A binder for this site on a bacterial thioredoxin-like fold domain-containing protein faces a surface of mixed chemistry. Proline-rich loops lie beside helices, and aromatic rings are interspersed with acidic and basic side chains. The problem is to cover the nonpolar groups while leaving the polar ones either paired or open to water.

Target sequence: MGMKKNTIDVLVIGTEPPCPRCDLMSCLAEELAGEASVEVNVRHCAFDSSEAFALGQKFGRKVGTAKHVADAAGISMDWNAVYALIQSKSDAVGPDRRPAETWTLELDEMLEPCQFVADTVGYFMTPVLVVNGSVKHHGSVPSREKIQVLIFGE

Starting minibinder, 66 residues: MSRRARFRRRLRRLARAVKKSVDAVGGDPSSLANLVSFAMMQYRSRYGKPSPETAALLIAFLEALA

Predicted structure:
Amino acid sequence: MGMKKNTIDVLVIGTEPPCPRCDLMSCLAEELAGEASVEVNVRHCAFDSSEAFALGQKFGRKVGTAKHVADAAGISMDWNAVYALIQSKSDAVGPDRRPAETWTLELDEMLEPCQFVADTVGYFMTPVLVVNGSVKHHGSVPSREKIQVLIFGE
Amino acid sequence: MSRRARFRRRLRRLARAVKKSVDAVGGDPSSLANLVSFAMMQYRSRYGKPSPETAALLIAFLEALA
């Protein structure tokens, strides 16, 4: 029995309780952690938690949702359409499924205007993927393959 | 604190967290319908289908927040 000293720390910053995008990123990180030969610790915190705030301050950014980014950038968004898509997919997959299963690429596509400007307005936009204290991705849910590269580096 | 009191406190916390998440994902946090639909999704994914009594209590907490 040996103790591993090179644990990878993965933090997913999102909403609590999680929206579909945030839950999917967490789900993918957890799956990858379970398949890894190295120890991976996957944690979650809310965008408005003290941990998320401290991370943002370290990099000179705020942490928030697409709605916060839209407000900061002055972008007009059809939030009713966004919420309707989430609800319609939730209805389609059924009541006993985790929010990750209601995510679709269309949801991220609706939020692309916010994602594209998040850096410009000084935000890390949820979901935020943090690996060993460094933000590796924010604002969308990349492919499982991309998340694997971001966590493990290659 | 009794088991019933702890359970009620947990449901109240869930209701408050749901209101914040609905607002964060673009829903209307003053709409009881938006709060209830999101809360039921979250409850069911964590605990399974609520009893009618549990559902009524959760809805009552959400109504107070709407």

All structures and binding outcomes described here are computed, not measured. The starting design, which has no reliable predicted placement on the target, serves as the first lead.

## Variant 1: V18D

V18D puts a charge in place of a nonpolar side chain in binder helix 1, where no target contacts can yet be assigned. Predicted binding is diminished by it. The variant cannot be placed reliably either, so contacts offer no explanation, and V18 stays.

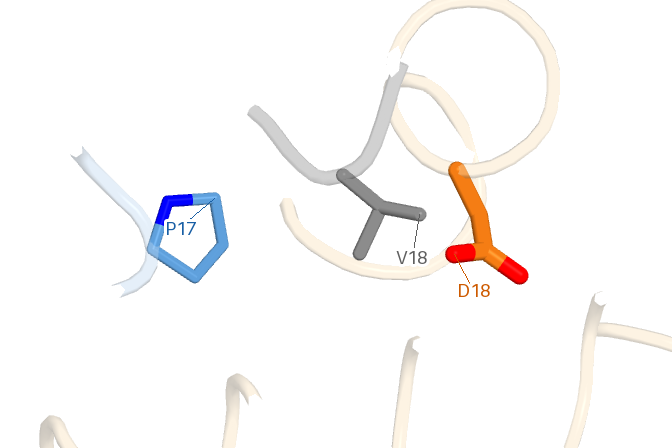
V18D is shown near target P17, with the old side chain gray, the new one orange and the target residue blue. These views use one predicted model apiece and draw its polar contacts as dashes; the text follows the consensus of the predictions, so the two can differ.

## Variant 2: G26L

G26L adds a bulky side chain at a binder loop glycine with no assignable target partner. So mutated, the binder is expected to bind less strongly. Its placement remains uncertain. The loop may need the backbone freedom of glycine, which is retained.

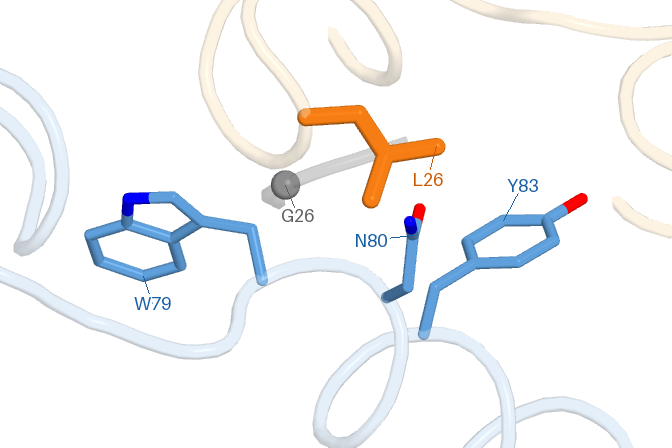
G26L is shown with target W79, N80 and Y83.

## Variant 3: V25I

V25I adds one carbon to a helix 1 valine whose contacts are likewise undefined. Once it is made, the predicted interaction is greatly strengthened, and this variant becomes the current lead.

The binder now adopts a defined position, with I25 against target C19 and Y83. Isoleucine keeps the branching of valine but reaches farther, probably enough to fill a nonpolar space between the cysteine and the aromatic ring.

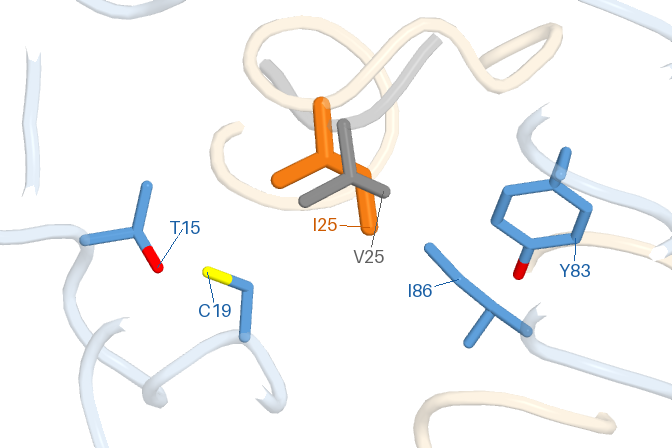
V25I is shown with target T15, C19, Y83 and I86.

## Variant 4: A24D

Binder A24, in helix 1, rests on target F47 and hydrogen-bonds through its backbone to target T65. After A24D, the binder is predicted to bind tighter, and the mutation is carried forward.

D24 keeps both contacts, while binder S21 loses a hydrogen bond to the backbone of target E16. These changes do not explain the gain, although attraction between the carboxylate and nearby target K67 might contribute.

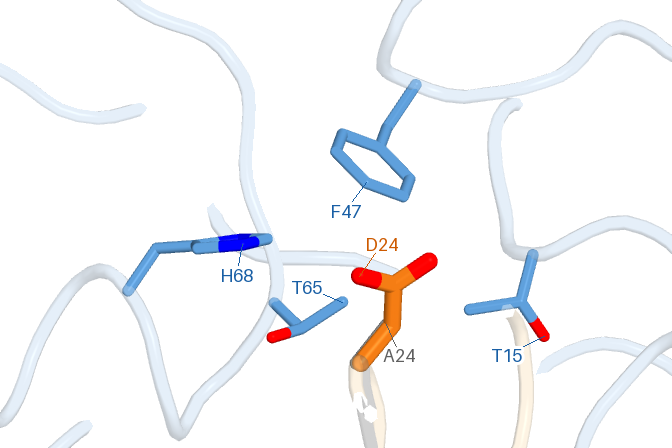
A24D is shown with target T15, F47, T65 and H68.

## Variant 5: L14F+N34T

Binder L14, in helix 1, has no persistent target contact, whereas N34, in helix 2, lies against target Y83 and forms a backbone hydrogen bond to it. When L14F+N34T is modelled, the complex is stabilized, and both mutations enter the current lead.

T34 keeps the packing without the hydrogen bond, and F14 finds no steady partner. Binder R44 gains a salt bridge to target D96, while binder S21, V22 and F38 lose packing against target P17, Y83 and C19, respectively. The scattered changes suggest that the binder settles differently, but this variant cannot apportion the benefit between the mutations.

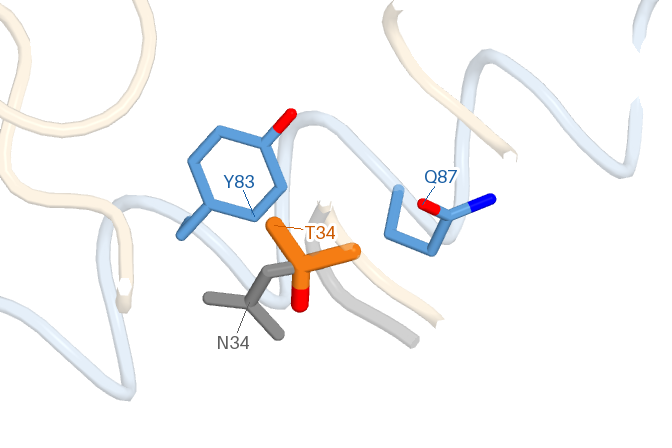
N34T is shown with target Y83 and Q87.

## Variant 6: I25V+F38Y

I25V+F38Y shortens the binder residue lying on target C19 and Y83 and adds a hydroxyl to the helix 2 ring lying on target P17. For this variant, the interface is predicted to bind far worse, and neither mutation is kept.

V25 only grazes target T15, C19, W79 and Y83, and Y38 rests on Y83 instead of P17. Binder R44 gains packing against target D96. Loss of the isoleucine's reach is a plausible cause, consistent with variant 3, but the tyrosine may share responsibility.

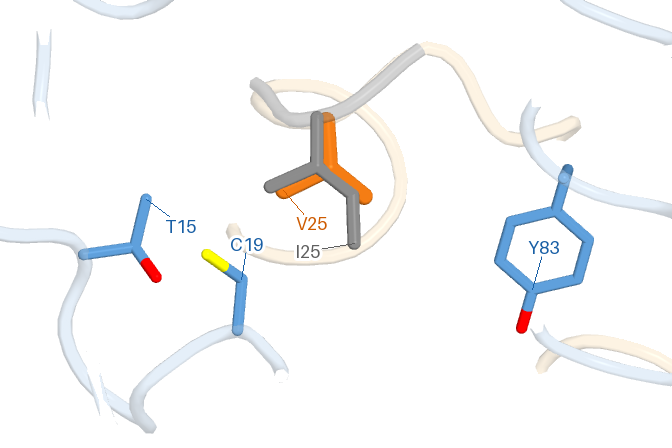
I25V is shown with target T15, C19 and Y83.

## Variant 7: A17V

Here A17V is examined, at a helix 1 alanine that only brushes target E16 and P17. Computed binding is sharply diminished, so A17 stays.

V17 does pack against target P17, showing that added contact need not be favorable. A branched side chain may crowd this close approach to the target loop, and valine also supports a helix less well than alanine.

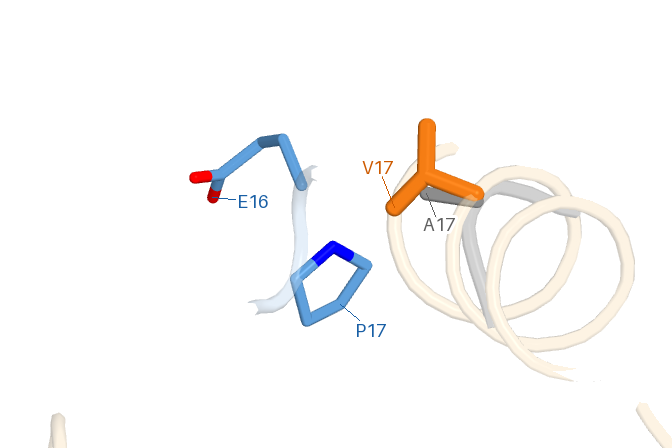
A17V is shown with target E16 and P17.

## Variant 8: G27I

Binder G27 sits in a loop, in marginal contact with target Y83. If the binder carries G27I, it is expected to bind much less strongly. No dependable bound arrangement emerges, and glycine is retained. As at position 26, a large side chain may restrict the turn between the helices, or it may collide with the target.

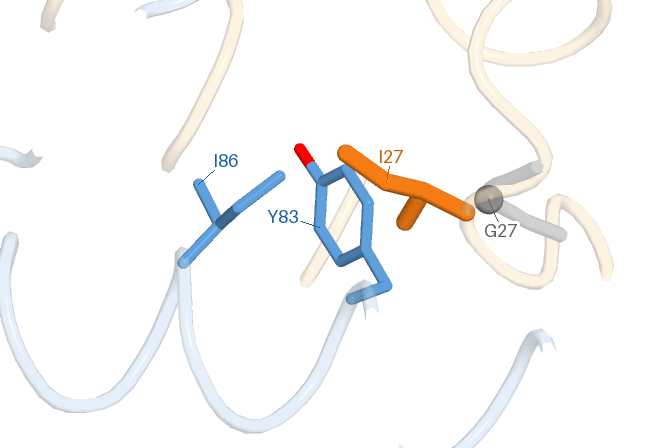
G27I is shown with target Y83 and I86, with the variant superimposed on the earlier design's pose.

## Variant 9: R10E

R10E reverses the charge of a helix 1 residue that has no lasting contact with the target. Once it is made, the modelled interaction is undermined, and the current lead stands.

E10 also lacks a steady partner, while binder I25 and R44 gain packing against target T15 and D96, respectively. The contacts do not account for the decline, which could reflect longer-range electrostatics.

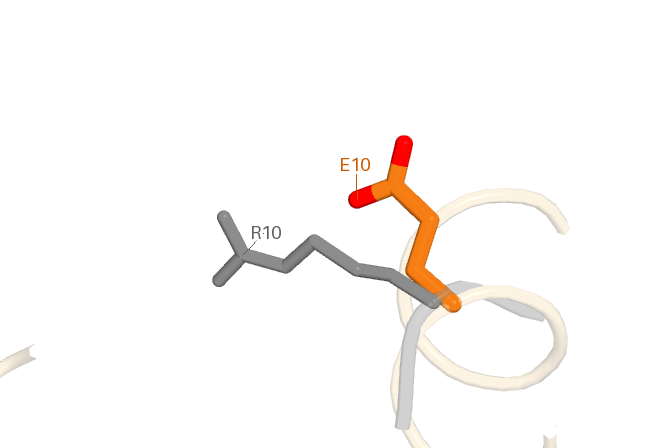
R10E is shown, with no target residue near enough to be drawn.

## Variant 10: K20G

Binder K20, in helix 1, forms a salt bridge with target D48. After K20G, the binder is predicted to bind far more loosely, and lysine is kept.

The variant has no well-defined position on the target. Glycine both removes the charge pair and tends to loosen helices, and either effect could underlie the loss.

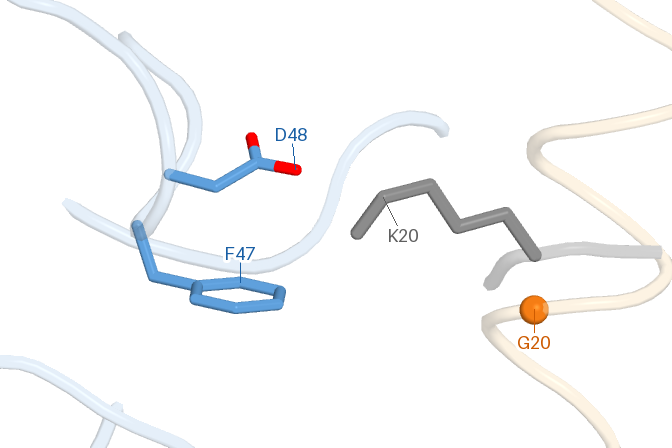
K20G is shown with target F47 and D48.

## Variant 11: R46S

Binder R46, in helix 2, makes a salt bridge to target E16. When R46S is modelled, the complex is strongly destabilized, so R46 remains.

Again the binder cannot be placed with confidence. Serine is short and neutral, and probably cannot replace a long cationic side chain as the partner of this loop glutamate.

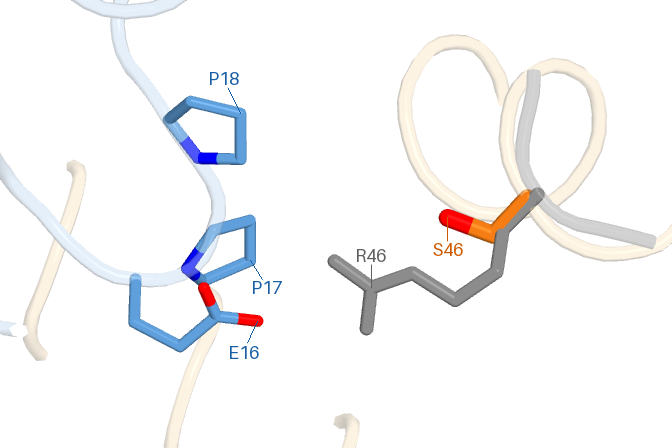
R46S is shown with target E16, P17 and P18.

## Variant 12: Q42N

Q42N shortens a helix 2 amide that lies against target P17 and hydrogen-bonds to the backbone of target P18. For this variant, the interface is predicted to bind better, making it the current lead.

N42 preserves both interactions. In addition, binder F14 now meets target P17, binder F38 meets target P18, and binder S21 recovers its hydrogen bond to the target E16 backbone. The shorter amide appears to let both helices settle closer around the proline loop.

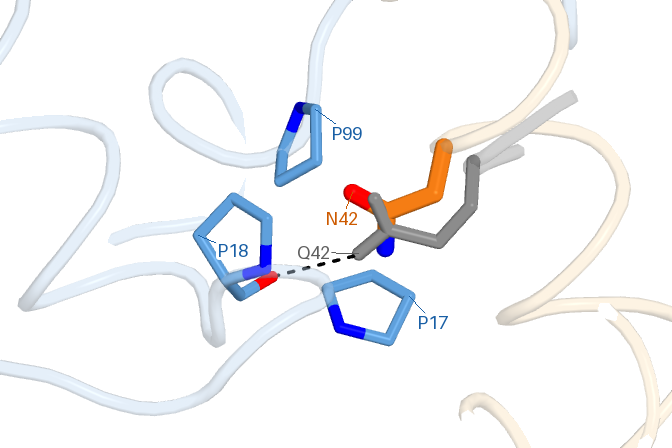
Q42N is shown with target P17, P18 and P99.

## Variant 13: D23N

Here D23N is examined, at a helix 1 aspartate that engages target K67 through a salt bridge and a backbone hydrogen bond. Predicted binding is essentially unaffected, and the current lead keeps D23.

N23 retains the backbone bond and replaces the salt bridge with a hydrogen bond to the same lysine. A neutral polar partner therefore seems sufficient, perhaps because water screens the charge pair.

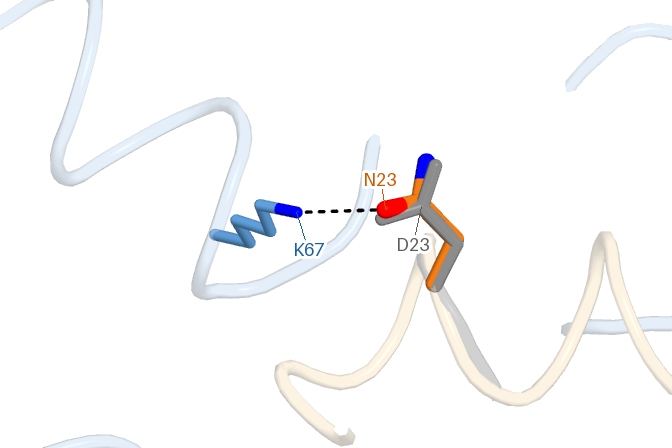
D23N is shown with target K67.

## Variant 14: N42Y

N42Y places a large aromatic ring where the binder's asparagine contacts target P17 and bonds to the P18 backbone. With this mutation, the binder is expected to bind far less strongly, and N42 is retained.

No reliable placement is found. Tyrosine probably cannot fit against the loop or reproduce the amide's hydrogen bond. The predicted order at this position, asparagine ahead of glutamine and far ahead of tyrosine, fits a preference for a compact amide.

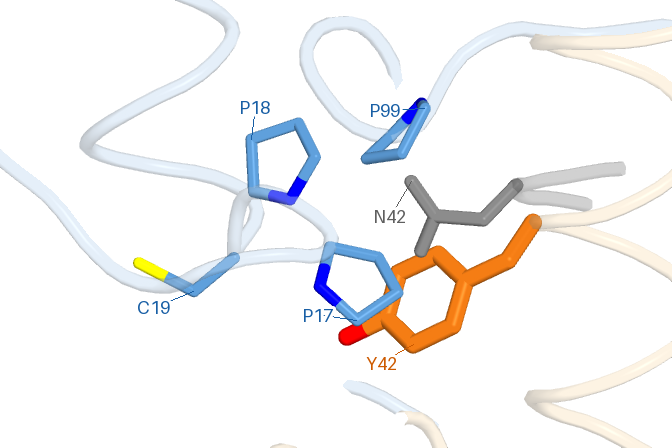
N42Y is shown with target P17, P18, C19 and P99.

## Variant 15: S37N+M41V

In binder helix 2, S37 hydrogen-bonds to target Q87, and M41 lies across target R97, R98, P99 and T102. Once S37N+M41V is made, the computed interaction is severely undermined, and the pair is discarded.

N37 rests against target Q87 and hydrogen-bonds to target S90, while V41 reaches only target P99. Valine seems too short to cover the surface that flexible methionine follows, although the rearranged bonding at position 37 may also matter.

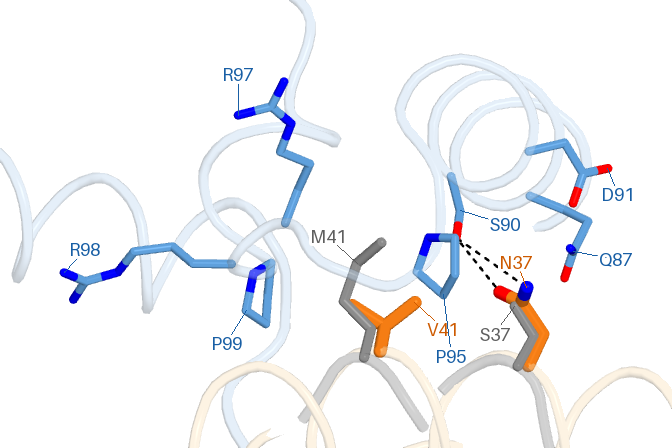
S37N+M41V is shown with target Q87, S90, D91, P95, R97, R98 and P99.

## Variant 16: F14L

F14L restores the original leucine in helix 1, where the phenyl ring now rests on target P17. After this mutation, the binder is predicted to bind much more loosely, so F14 stays.

L14 makes only glancing contact with P17. Binder S21 exchanges its hydrogen bond to the target E16 backbone for one to target T15, binder N42 loses its bond to the target P18 backbone, and binder M41 loses contact with target R97. This variant isolates the value of F14, at least alongside N42. Aromatic rings pack well on proline, and this one may steady the surrounding interface.

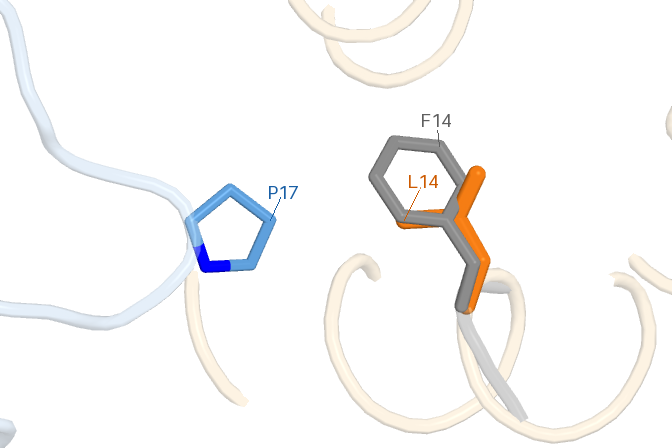
F14L is shown with target P17.

## The final design and what the target favors

The best design is variant 12, which carries L14F+A24D+V25I+N34T+Q42N. It has a confidently modelled interface and is predicted to bind far better than the start.

Final sequence: MSRRARFRRRLRRFARAVKKSVDDIGGDPSSLATLVSFAMMNYRSRYGKPSPETAALLIAFLEALA

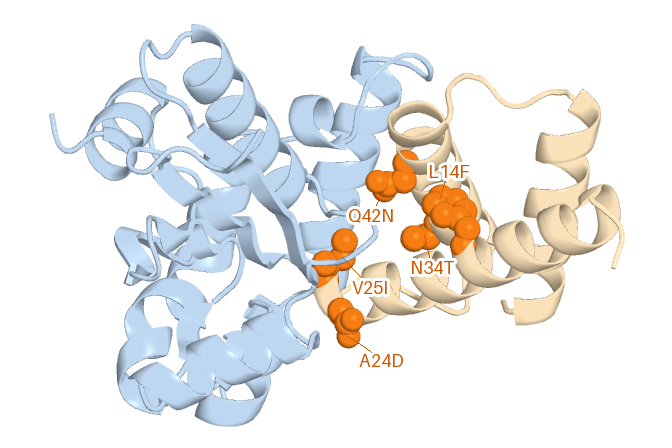
The whole final complex is shown with the target pale blue, the binder pale orange and the side chains that differ from the start as orange spheres.

The predictions favor a binder that closely surrounds target P17, P18 and C19. On the binder, this means aromatic rings at F14 and F38, a compact amide at N42 and a small hydrogen-bonding residue at S21, with I25 long enough to span target C19 and Y83. Binder T34 also rests on Y83, and binder D24 lies against target F47 and H68 while its backbone bonds to target T65.

Around this center, the models favor positive side chains at binder K20 and R46, opposite target D48 and E16, and they also pair binder R44 with target D96. Either aspartate or asparagine serves at binder position 23, facing target K67. The small polar S37 and long nonpolar M41 of the binder are favored together, though their separate contributions are unresolved.

The predictions disfavor added bulk at binder A17, N42 and the loop glycines G26 and G27, as well as the smaller leucine at position 14 and valine at position 25. They also argue against removing the K20 or R46 side chain, and against the acidic replacements R10E and V18D.